# Designing a minibinder for the acidic surface of a DUF7716 domain

The site on this bacterial DUF7716 domain-containing protein mixes many aspartates and glutamates with a few aromatic and aliphatic side chains. Carboxylates are well solvated, so a binder that covers them must make up for the water it displaces while also fitting the nonpolar surface between them.

Target sequence: MKTVKGFDGLLVEAKNKTLPNVGWLYVDKDFDLDSKMDILNKNYYLAETNDESFDMQENDELRTFLESPTFCDIVDNKLEHHPNSTKDELLDAVVYYLEEDDFLD

Starting minibinder, 88 residues: MKLYVFPDREIVVILIEADAEDLARVKEMSDEELRELVAELLREQMGIPIDPEDLRGAEVRRNKPFRGKLRIRIYVDAEKFRRYLRLQ

Co-folded model of the target and the binder:
């Protein structure tokens, strides 16, 4: 299981193309999807094997955040429209997607 | 057209990416037509013989086109979906 620290960690992974094309980004059960503080500061978890993926799906202490490729597409879409987007602007695009279920350009 | 499956505890997200070849056709499809397309693609690409009736009323979400592709997600009851996997 891979642990990614905070939103900065996710952005580093996305920019380095080290996020998988399949599977979920997981967060702790108490993660508040409506909280920018949680999105910025709490950890994200990734399965590294198919067995971990099955175990994480059944783990009551975890919940799903976003599909890994969906997170990448949110960031890539925002940067395609605004190449100089700041971390806060990329965060807003992620929050928008969680609320509106679509991309923020 | 590519199909991806993201299982969760209560739902399964089925994602379709329609590329430029399919974009115009898929863009005009109703939710019902998209559910039927997903059932067809699951059968054809994954060998999952889902009954279209089990997709009735399943939530359908469309994203704005991105890089010339359209993303469509269908949210299926996880227990119903897993039954078909066990019947395989």
């Amino acid at each position: 299981m891979k642990t990614v620290k905070g939103f900065d960690g996710l952005l580093v992974e996305a920019k380095n193309k080290t996020l998988p094309n399949v599977g979920w980004l997981y967060v702790d059960k108490d993660f508040d999807l409506d909280s920018k503080m949680d999105i910025l500061n709490k950890n994200y978890y990734l399965a590294e094997t198919n067995d971990e993926s099955f175990d994480m799906q059944e783990n009551d202490e975890l919940r799903t955040f976003l599909e890994s490729p969906t997170f990448c597409d949110i960031v890539d879409n925002k940067l395609e429209h605004h190449p100089n987007s700041t971390k806060d602007e990329l965060l807003d695009a992620v929050v928008y997607y969680l609320e509106e279920d679509d991309f923020l350009d | 057209m590519k199909l991806y499956v993201f299982p969760d505890r209560e739902i399964v997200v089925i994602l379709i990416e329609a590329d430029a070849e399919d974009l115009a056709r898929v863009k005009e499809m109703s939710d019902e037509e998209l559910r039927e397309l997903v059932a067809e693609l699951l059968r054809e690409q994954m060998g999952i013989p889902i009954d279209p009736e089990d997709l009735r009323g399943a939530e359908v979400r469309r994203n704005k086109p991105f890089r010339g592709k359209l993303r469509i997600r269908i949210y299926v009851d996880a227990e119903k979906f897993r039954r078909y996997l066990r019947l395989q």

All structures and binding effects here are computational predictions, not experimental measurements. Each mutant is made from the working design, the best one so far, and compared with it. Target residues are always identified as such; all others belong to the binder.

## The sheet and its flanking loops

Is the predicted effect of Asn63Gly/Phe66Tyr on affinity positive, negative, or null?

Result: Strongly negative in the model. Asn63, on strand 3, hydrogen-bonds to target Asp102 and the backbone of target Asp101, and rests against target Phe103. Glycine only grazes target Asp101. In the following loop, Tyr66 keeps the packing on target Asn77 and Phe103 but loses target Asp73 and Asp76. Either substitution, or both, could be responsible.

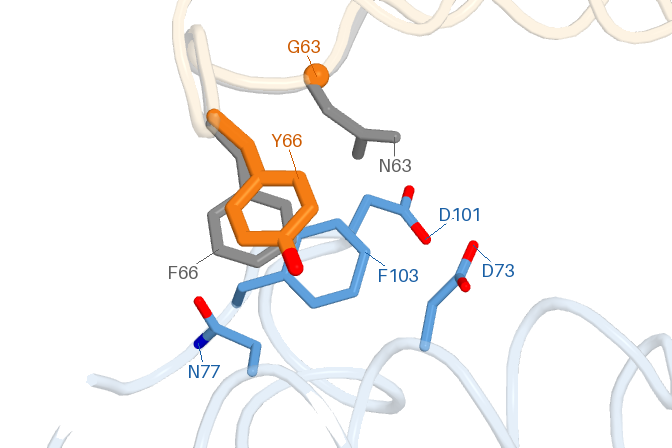
Asn63Gly/Phe66Tyr near target Asp73, Asn77, Asp101 and Phe103, with the old binder laid onto the new pose, old side chains gray, new ones orange and target residues blue. In every panel, a dashed line is a polar contact in that particular model; only those that persist from model to model count as bonds in the text.

Does Leu15Tyr/Arg73Phe hurt predicted binding?

Result: Yes, modelled binding suffers greatly. Leu15, on strand 2, hardly reaches target Thr70, whereas Arg73, on strand 4, hydrogen-bonds to target Tyr97 and holds target Asp101 by a salt bridge and a bond to its backbone. The mutant has no reliable pose. Phenylalanine cannot make those polar contacts, though Tyr15 may share the blame.

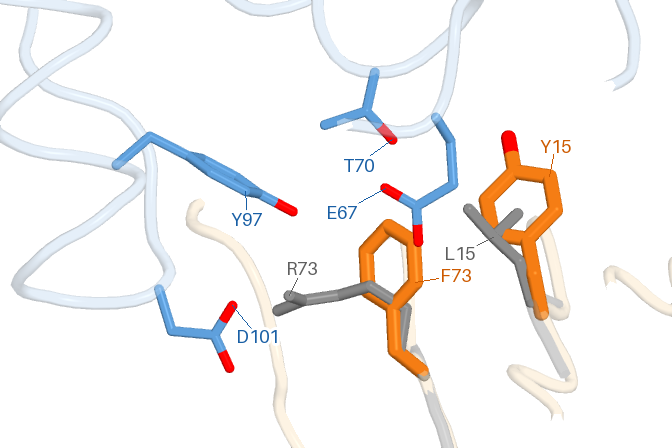
Leu15Tyr/Arg73Phe laid onto the earlier pose, near target Glu67, Thr70, Tyr97 and Asp101.

Relative to the working design, is Arg71Met predicted to be a tighter or a looser binder?

Result: Much looser, as computed. Arg71, on strand 4, forms a salt bridge with target Asp73, hydrogen-bonds to target Thr70, and lies against target Thr70 and Phe103. Methionine makes no lasting contact, which suggests that a flexible chain is of little use here without the charged tip.

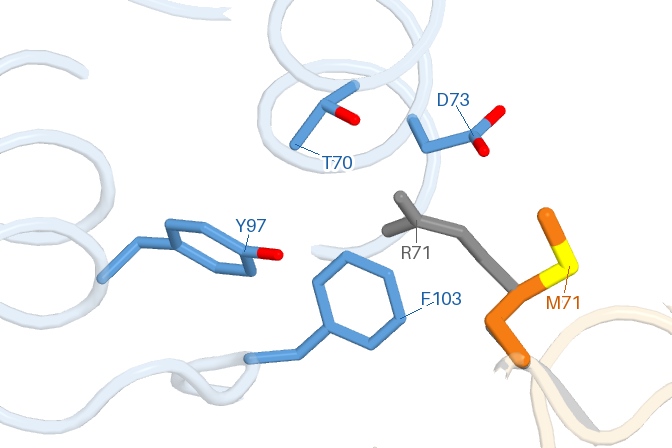
Arg71Met with target Thr70, Asp73, Tyr97 and Phe103.

Is the effect of Asn63Gln positive, negative, or null?

Result: Negative for predicted affinity. The longer amide reaches target Tyr97 and keeps the bond to the backbone of target Asp101, but gives up target Asp102 and Phe103. Arg71 also loses target Thr70. In this setting the exchange seems unfavorable, even though Arg73 gains a salt bridge with target Glu67.

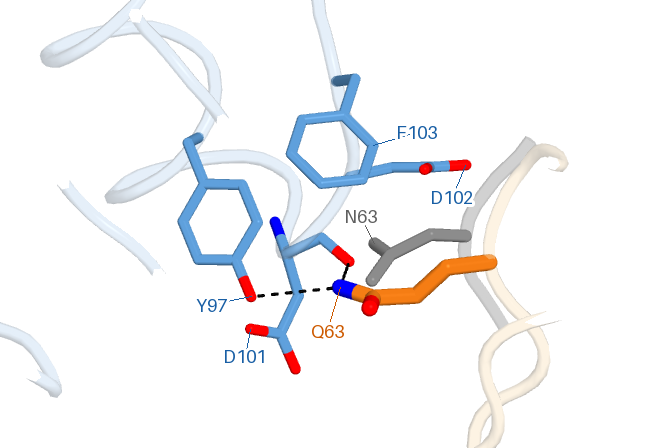
Asn63Gln with target Tyr97, Asp101, Asp102 and Phe103.

Does Asp8Glu/Arg73Val hurt modelled binding?

Result: Yes, the predicted loss is large. Asp8, in the loop after strand 1, touches and hydrogen-bonds to target Thr64. Glutamate lengthens that side chain, while valine removes the charge that Arg73 offers target Asp101. No dependable complex emerges, and the two effects cannot be separated.

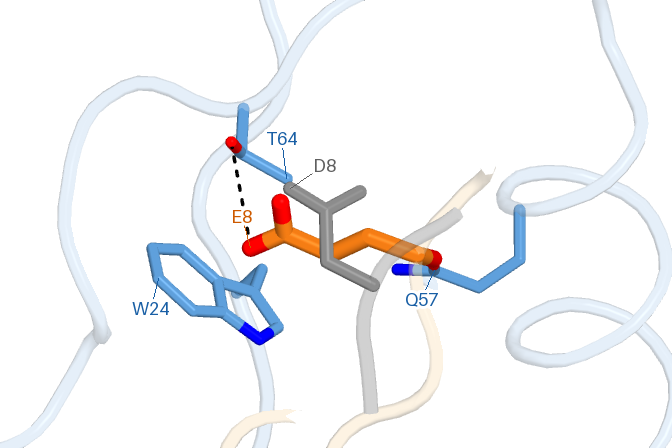
Asp8Glu with target Trp24, Gln57 and Thr64.

Is Phe6Asn expected to bind more tightly or more loosely than the working design?

Result: Far more loosely, by prediction. Phe6, on strand 1, nestles against target Val22, Gly23, Trp24, Glu67 and Pro69. With asparagine, the binder cannot be placed with confidence. A polar amide probably suits this largely nonpolar patch poorly.

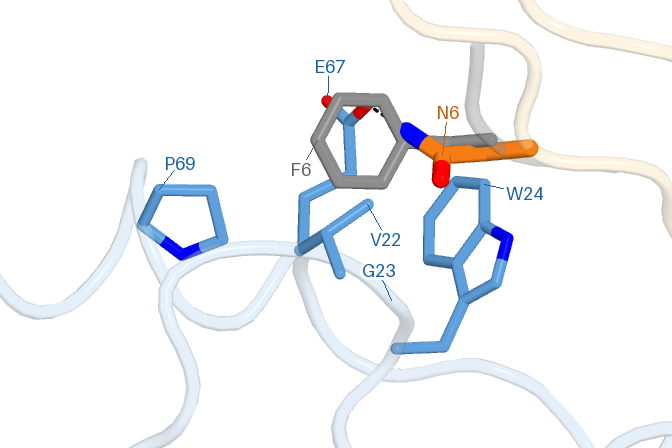
Phe6Asn with target Val22, Gly23, Trp24, Glu67 and Pro69.

Is the effect of Leu15Phe positive, negative, or null?

Result: Positive for predicted affinity, so Phe15 enters the working design. Where leucine only brushes target Thr70, the larger ring packs against target Glu67. It plausibly fills spare room, since even a glutamate offers methylene groups to lean on. Arg71 loses its packing on target Thr70 and Phe103 but keeps its polar contacts.

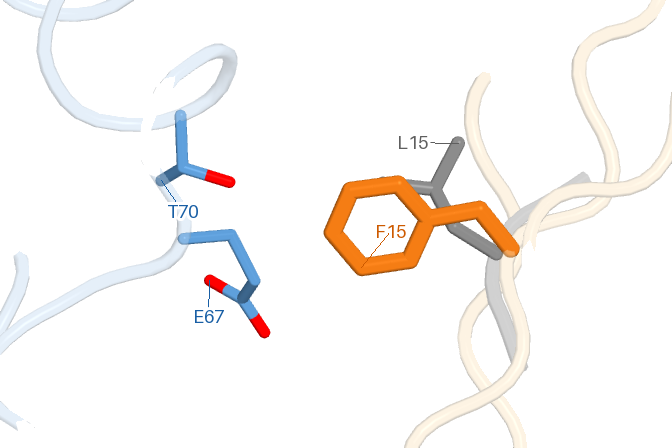
Leu15Phe with target Glu67 and Thr70.

Does Arg71His hurt predicted binding?

Result: Yes, severely in the model. The hydrogen bond to target Thr70 and the salt bridge with target Asp73 give way to a faint touch on that aspartate. Phe15 also loses target Glu67. Histidine is shorter and mostly neutral, so, like methionine, it probably cannot supply the charge this spot favors.

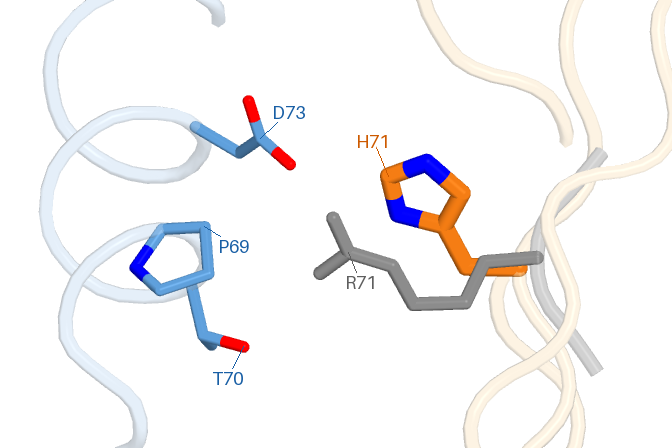
Arg71His with target Pro69, Thr70 and Asp73.

## The patches around target Trp24 and Phe103

Is Phe6Trp/Arg73His predicted to be a tighter or a looser binder?

Result: Much looser, as modelled. No trustworthy pose remains. Tryptophan may crowd the place Phe6 occupies beside target Trp24, and histidine is unlikely to preserve the salt bridge with target Asp101. Neither explanation is tested on its own.

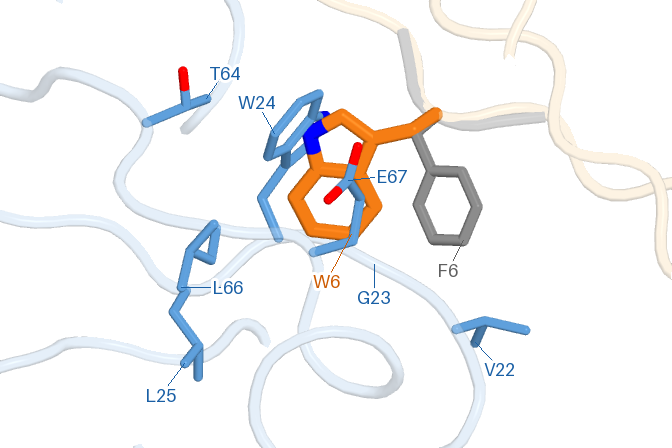
Phe6Trp laid onto the earlier pose, near target Val22, Gly23, Trp24, Thr64 and Glu67.

Is the effect of Phe6Tyr/Arg9Leu positive, negative, or null?

Result: Essentially null for computed affinity, and the pair is not kept. Tyr6 retains the ring's packing except on target Val22. Arg9, in the adjoining loop, pairs with target Asp60 and bonds to the backbone of target Asn59, whereas leucine merely skims target Gln57 and Glu58. Those polar contacts may be dispensable, or offset as Asn63 gains target Tyr97.

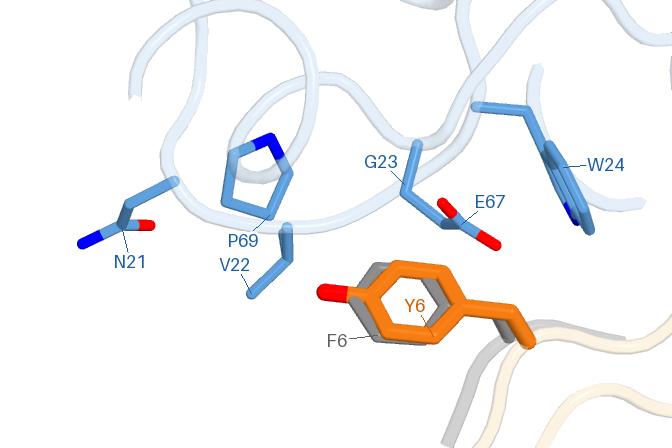
Phe6Tyr with target Val22, Gly23, Trp24, Glu67 and Pro69.

Does Asn63Tyr hurt modelled binding?

Result: Yes, predicted binding drops sharply. Asparagine's hydrogen bond to target Asp102 and packing on target Phe103 are replaced by a hydrogen bond to target Tyr97 and packing on target Tyr97, Asp101 and Asp102. Arg73 loses its bond to the backbone of target Asp101. Covering carboxylates with a ring may be costly, but the contacts do not clearly explain so large a drop.

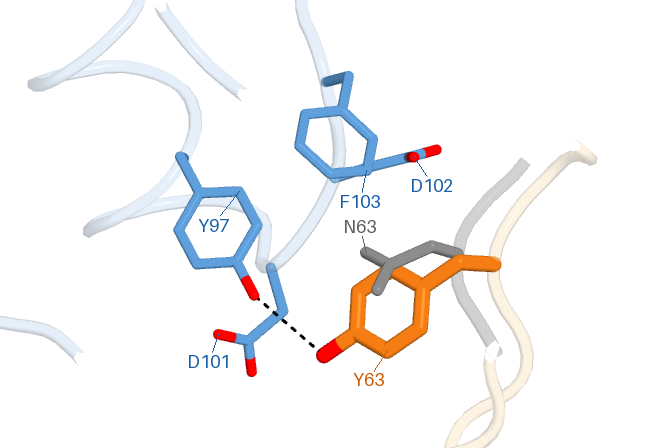
Asn63Tyr with target Tyr97, Asp101, Asp102 and Phe103.

Is Phe6Gly expected to bind more tightly or more loosely?

Result: Neither; predicted affinity roughly matches the working design, which keeps Phe6. Glycine leaves only glancing contact with target Trp24, Gln57 and Thr64, and the binder shifts. Pro7 and Asp8 lose hydrogen bonds, while Tyr4 comes to rest on target Gly23 and Trp24 and bonds to that glycine's backbone. Another ring thus appears to compensate for the missing one.

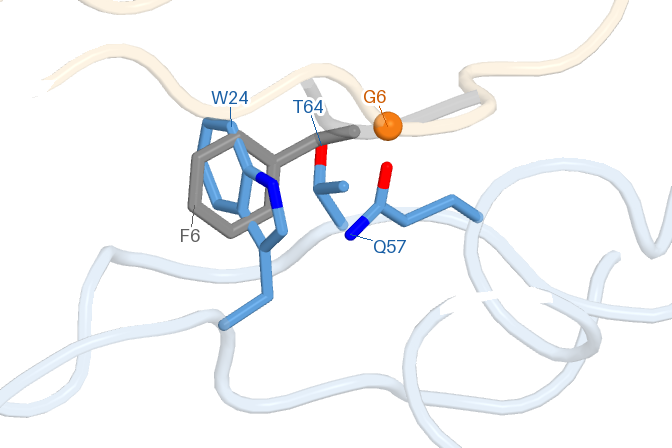
Phe6Gly near target Trp24, Gln57 and Thr64, with the old binder laid onto the new pose.

Is the effect of Phe66Tyr alone positive, negative, or null?

Result: Negative for modelled affinity. Both rings lie against target Asp73, Asp76, Asn77 and Phe103, so the contacts do not account for the difference. The added hydroxyl might lose water without finding a partner.

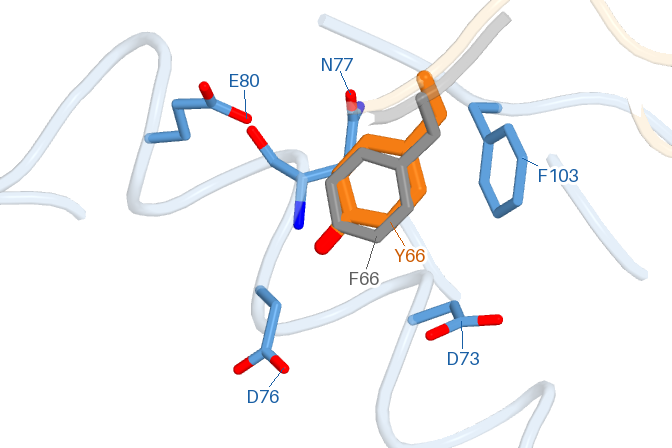
Phe66Tyr with target Asp73, Asp76, Asn77, Glu80 and Phe103.

Does Phe6Tyr/Arg9Asn hurt predicted binding?

Result: Yes, the computed loss is large. Tyr6 keeps target Gly23, Trp24 and Glu67 but loses target Val22 and Pro69. Asn9 drops arginine's links to target Asn59 and Asp60 and scarcely meets target Gln57. Because Tyr6 is tolerated alongside Leu9, the comparison points to Asn9, at least in this pairing.

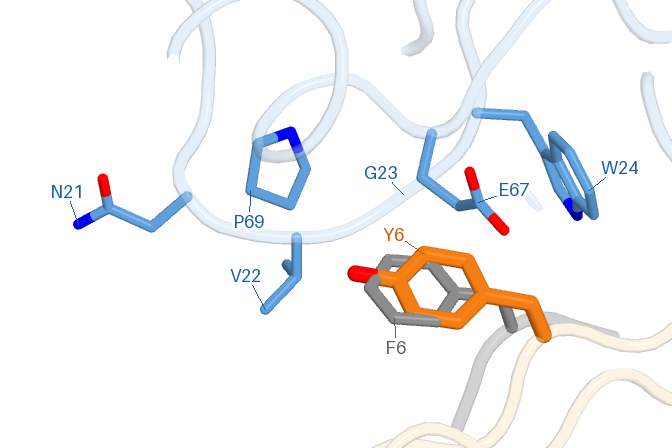
Phe6Tyr with target Asn21, Val22, Gly23, Trp24, Glu67 and Pro69.

## Strands 3 and 4

Is Arg61Trp/Arg71His predicted to be a tighter or a looser binder?

Result: Far looser in the model. On strand 3, Trp61 still packs against target Asp101 but trades arginine's salt bridge for a bond to that residue's backbone. His71 again lacks the polar links to target Thr70 and Asp73. Since Arg71His is very damaging by itself, this mutant says little about Trp61.

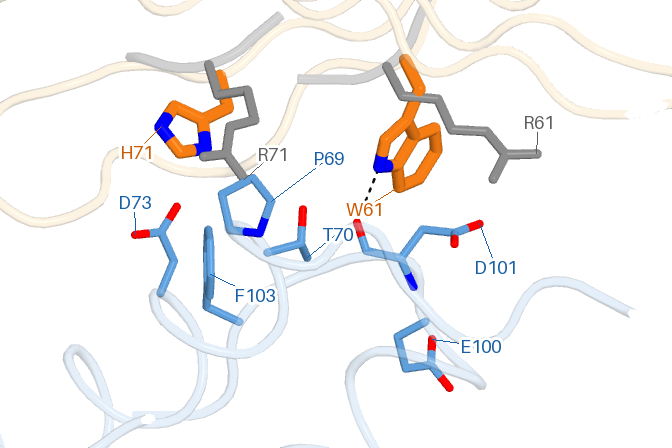
Arg61Trp/Arg71His with target Thr70, Asp73, Glu100, Asp101 and Phe103.

Is the effect of Asn63Gln/Arg73Lys positive, negative, or null?

Result: Positive for predicted affinity, and both substitutions join Phe15 in the working design. Gln63 gives up the hydrogen bond to target Asp102, bonds instead to target Tyr97 and the backbone of target Asp101, and packs against target Tyr97, Asp102 and Phe103. Lys73 loses arginine's backbone bond but keeps target Tyr97 and forms salt bridges with both target Glu67 and Asp101. Arg61 exchanges its salt bridge for bonds to the backbone of target Glu100 and Asp101.

Asn63Gln alone is unfavorable in the starting design, so its value seems to depend on its surroundings. The slimmer lysine may leave it room, but Phe15 is now present too, and Arg73Lys is never tested alone.

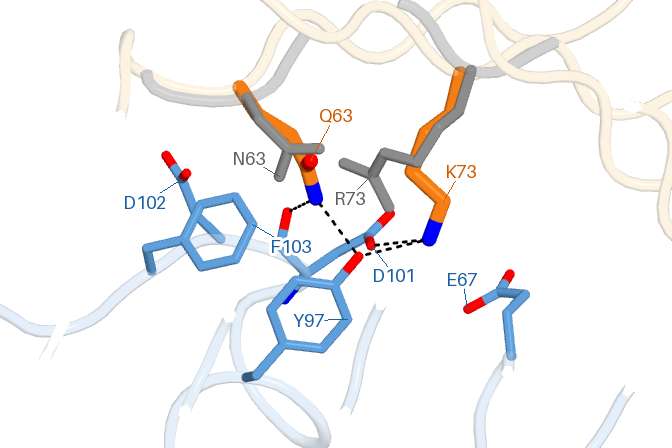
Asn63Gln/Arg73Lys with target Glu67, Tyr97, Asp101, Asp102 and Phe103.

## Strand 1 and the adjoining loop

Does Glu10Arg hurt modelled binding?

Result: No, predicted binding is essentially unchanged, and Glu10 stays. Neither side chain makes a persistent contact from this loop position. Extra positive charge seems to achieve little without a partner, even against an acidic target.

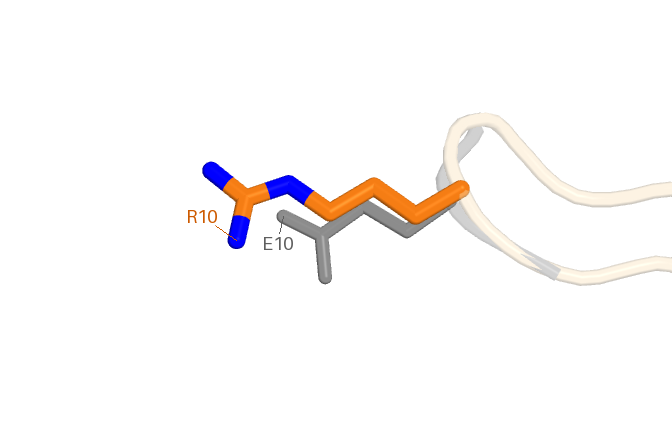
Glu10Arg, with no target residue near enough to be drawn.

Is Arg9Lys/Glu10Arg expected to bind more tightly or more loosely?

Result: Neither; computed affinity is about the same, and the pair is not adopted. Lys9 loses the salt bridge with target Asp60 and the bond to the backbone of target Gln57, but leans on that glutamine and bonds to the backbone of target Asn59 and Leu62. With Arg10 still unengaged, this looks like an even exchange.

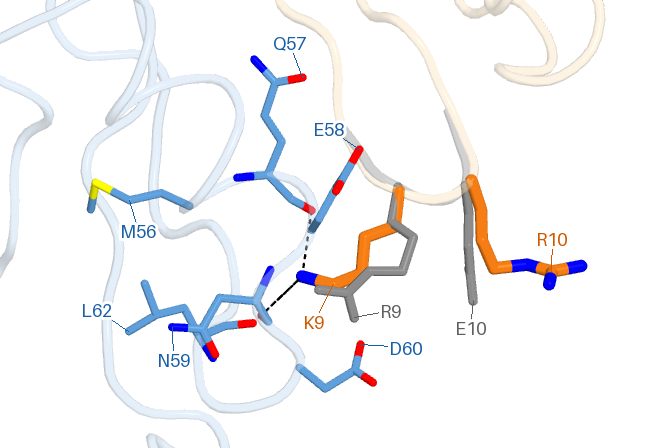
Arg9Lys/Glu10Arg with target Gln57, Asn59, Asp60 and Leu62.

Is the effect of Phe6Gln positive, negative, or null?

Result: Strongly negative for predicted affinity. The ring that covers target Val22, Gly23, Trp24, Glu67 and Pro69 is gone, and no credible pose is found. Like asparagine, glutamine may fit the patch poorly while obstructing the rearrangement that glycine allows.

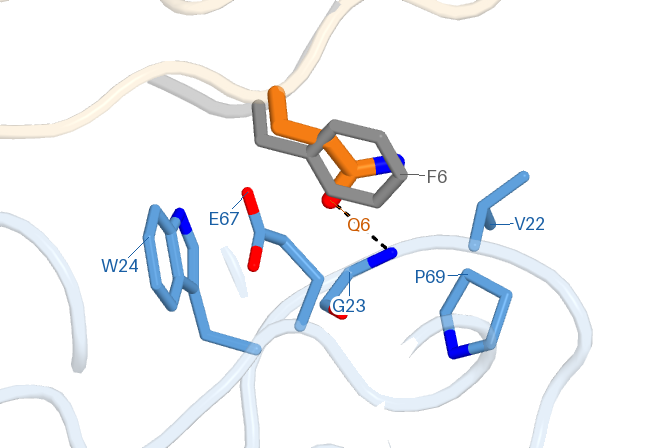
Phe6Gln with target Val22, Gly23, Trp24, Glu67 and Pro69.

## The whole interface

The best design overall carries Leu15Phe/Asn63Gln/Arg73Lys. It is predicted to bind better than the starting design, and its interface is modelled with confidence.

Final sequence: MKLYVFPDREIVVIFIEADAEDLARVKEMSDEELRELVAELLREQMGIPIDPEDLRGAEVRRQKPFRGKLRIKIYVDAEKFRRYLRLQ

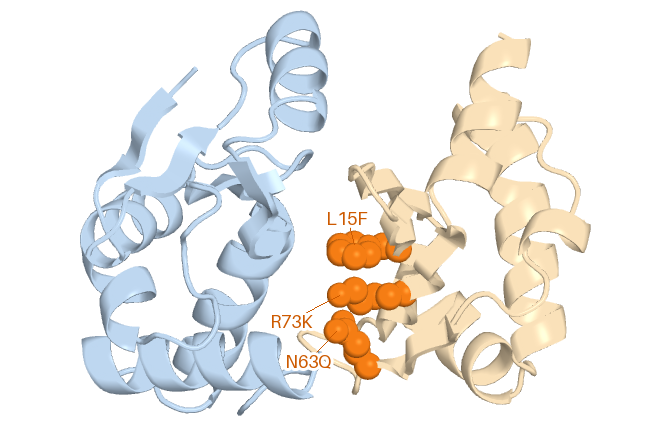
The final complex, with the target pale blue, the binder pale orange and the Leu15Phe/Asn63Gln/Arg73Lys side chains as orange spheres.

The predictions favor long, positive side chains placed directly against the target's acids: Arg71 at target Asp73, and lysine or arginine at position 73 beside target Asp101. Position 63 does best with an amide, either asparagine alongside Arg73 or, better, glutamine alongside Lys73. Arg61 and Lys64 add contacts along the target's acidic tail, though their contributions are not isolated.

The predictions also favor phenylalanine at position 6 against target Trp24 and its neighbors, at position 15 against target Glu67, and at position 66 against target Asp73 and Phe103. Loop positions 9 and 10 allow some variation, without a predicted gain.

The models argue against methionine or histidine at position 71, an amide at position 6, tyrosine at position 63 or 66, and Asn9 paired with Tyr6. They also favor keeping the charge at position 73: every mutant that removes it fares much worse, although each carries a second substitution.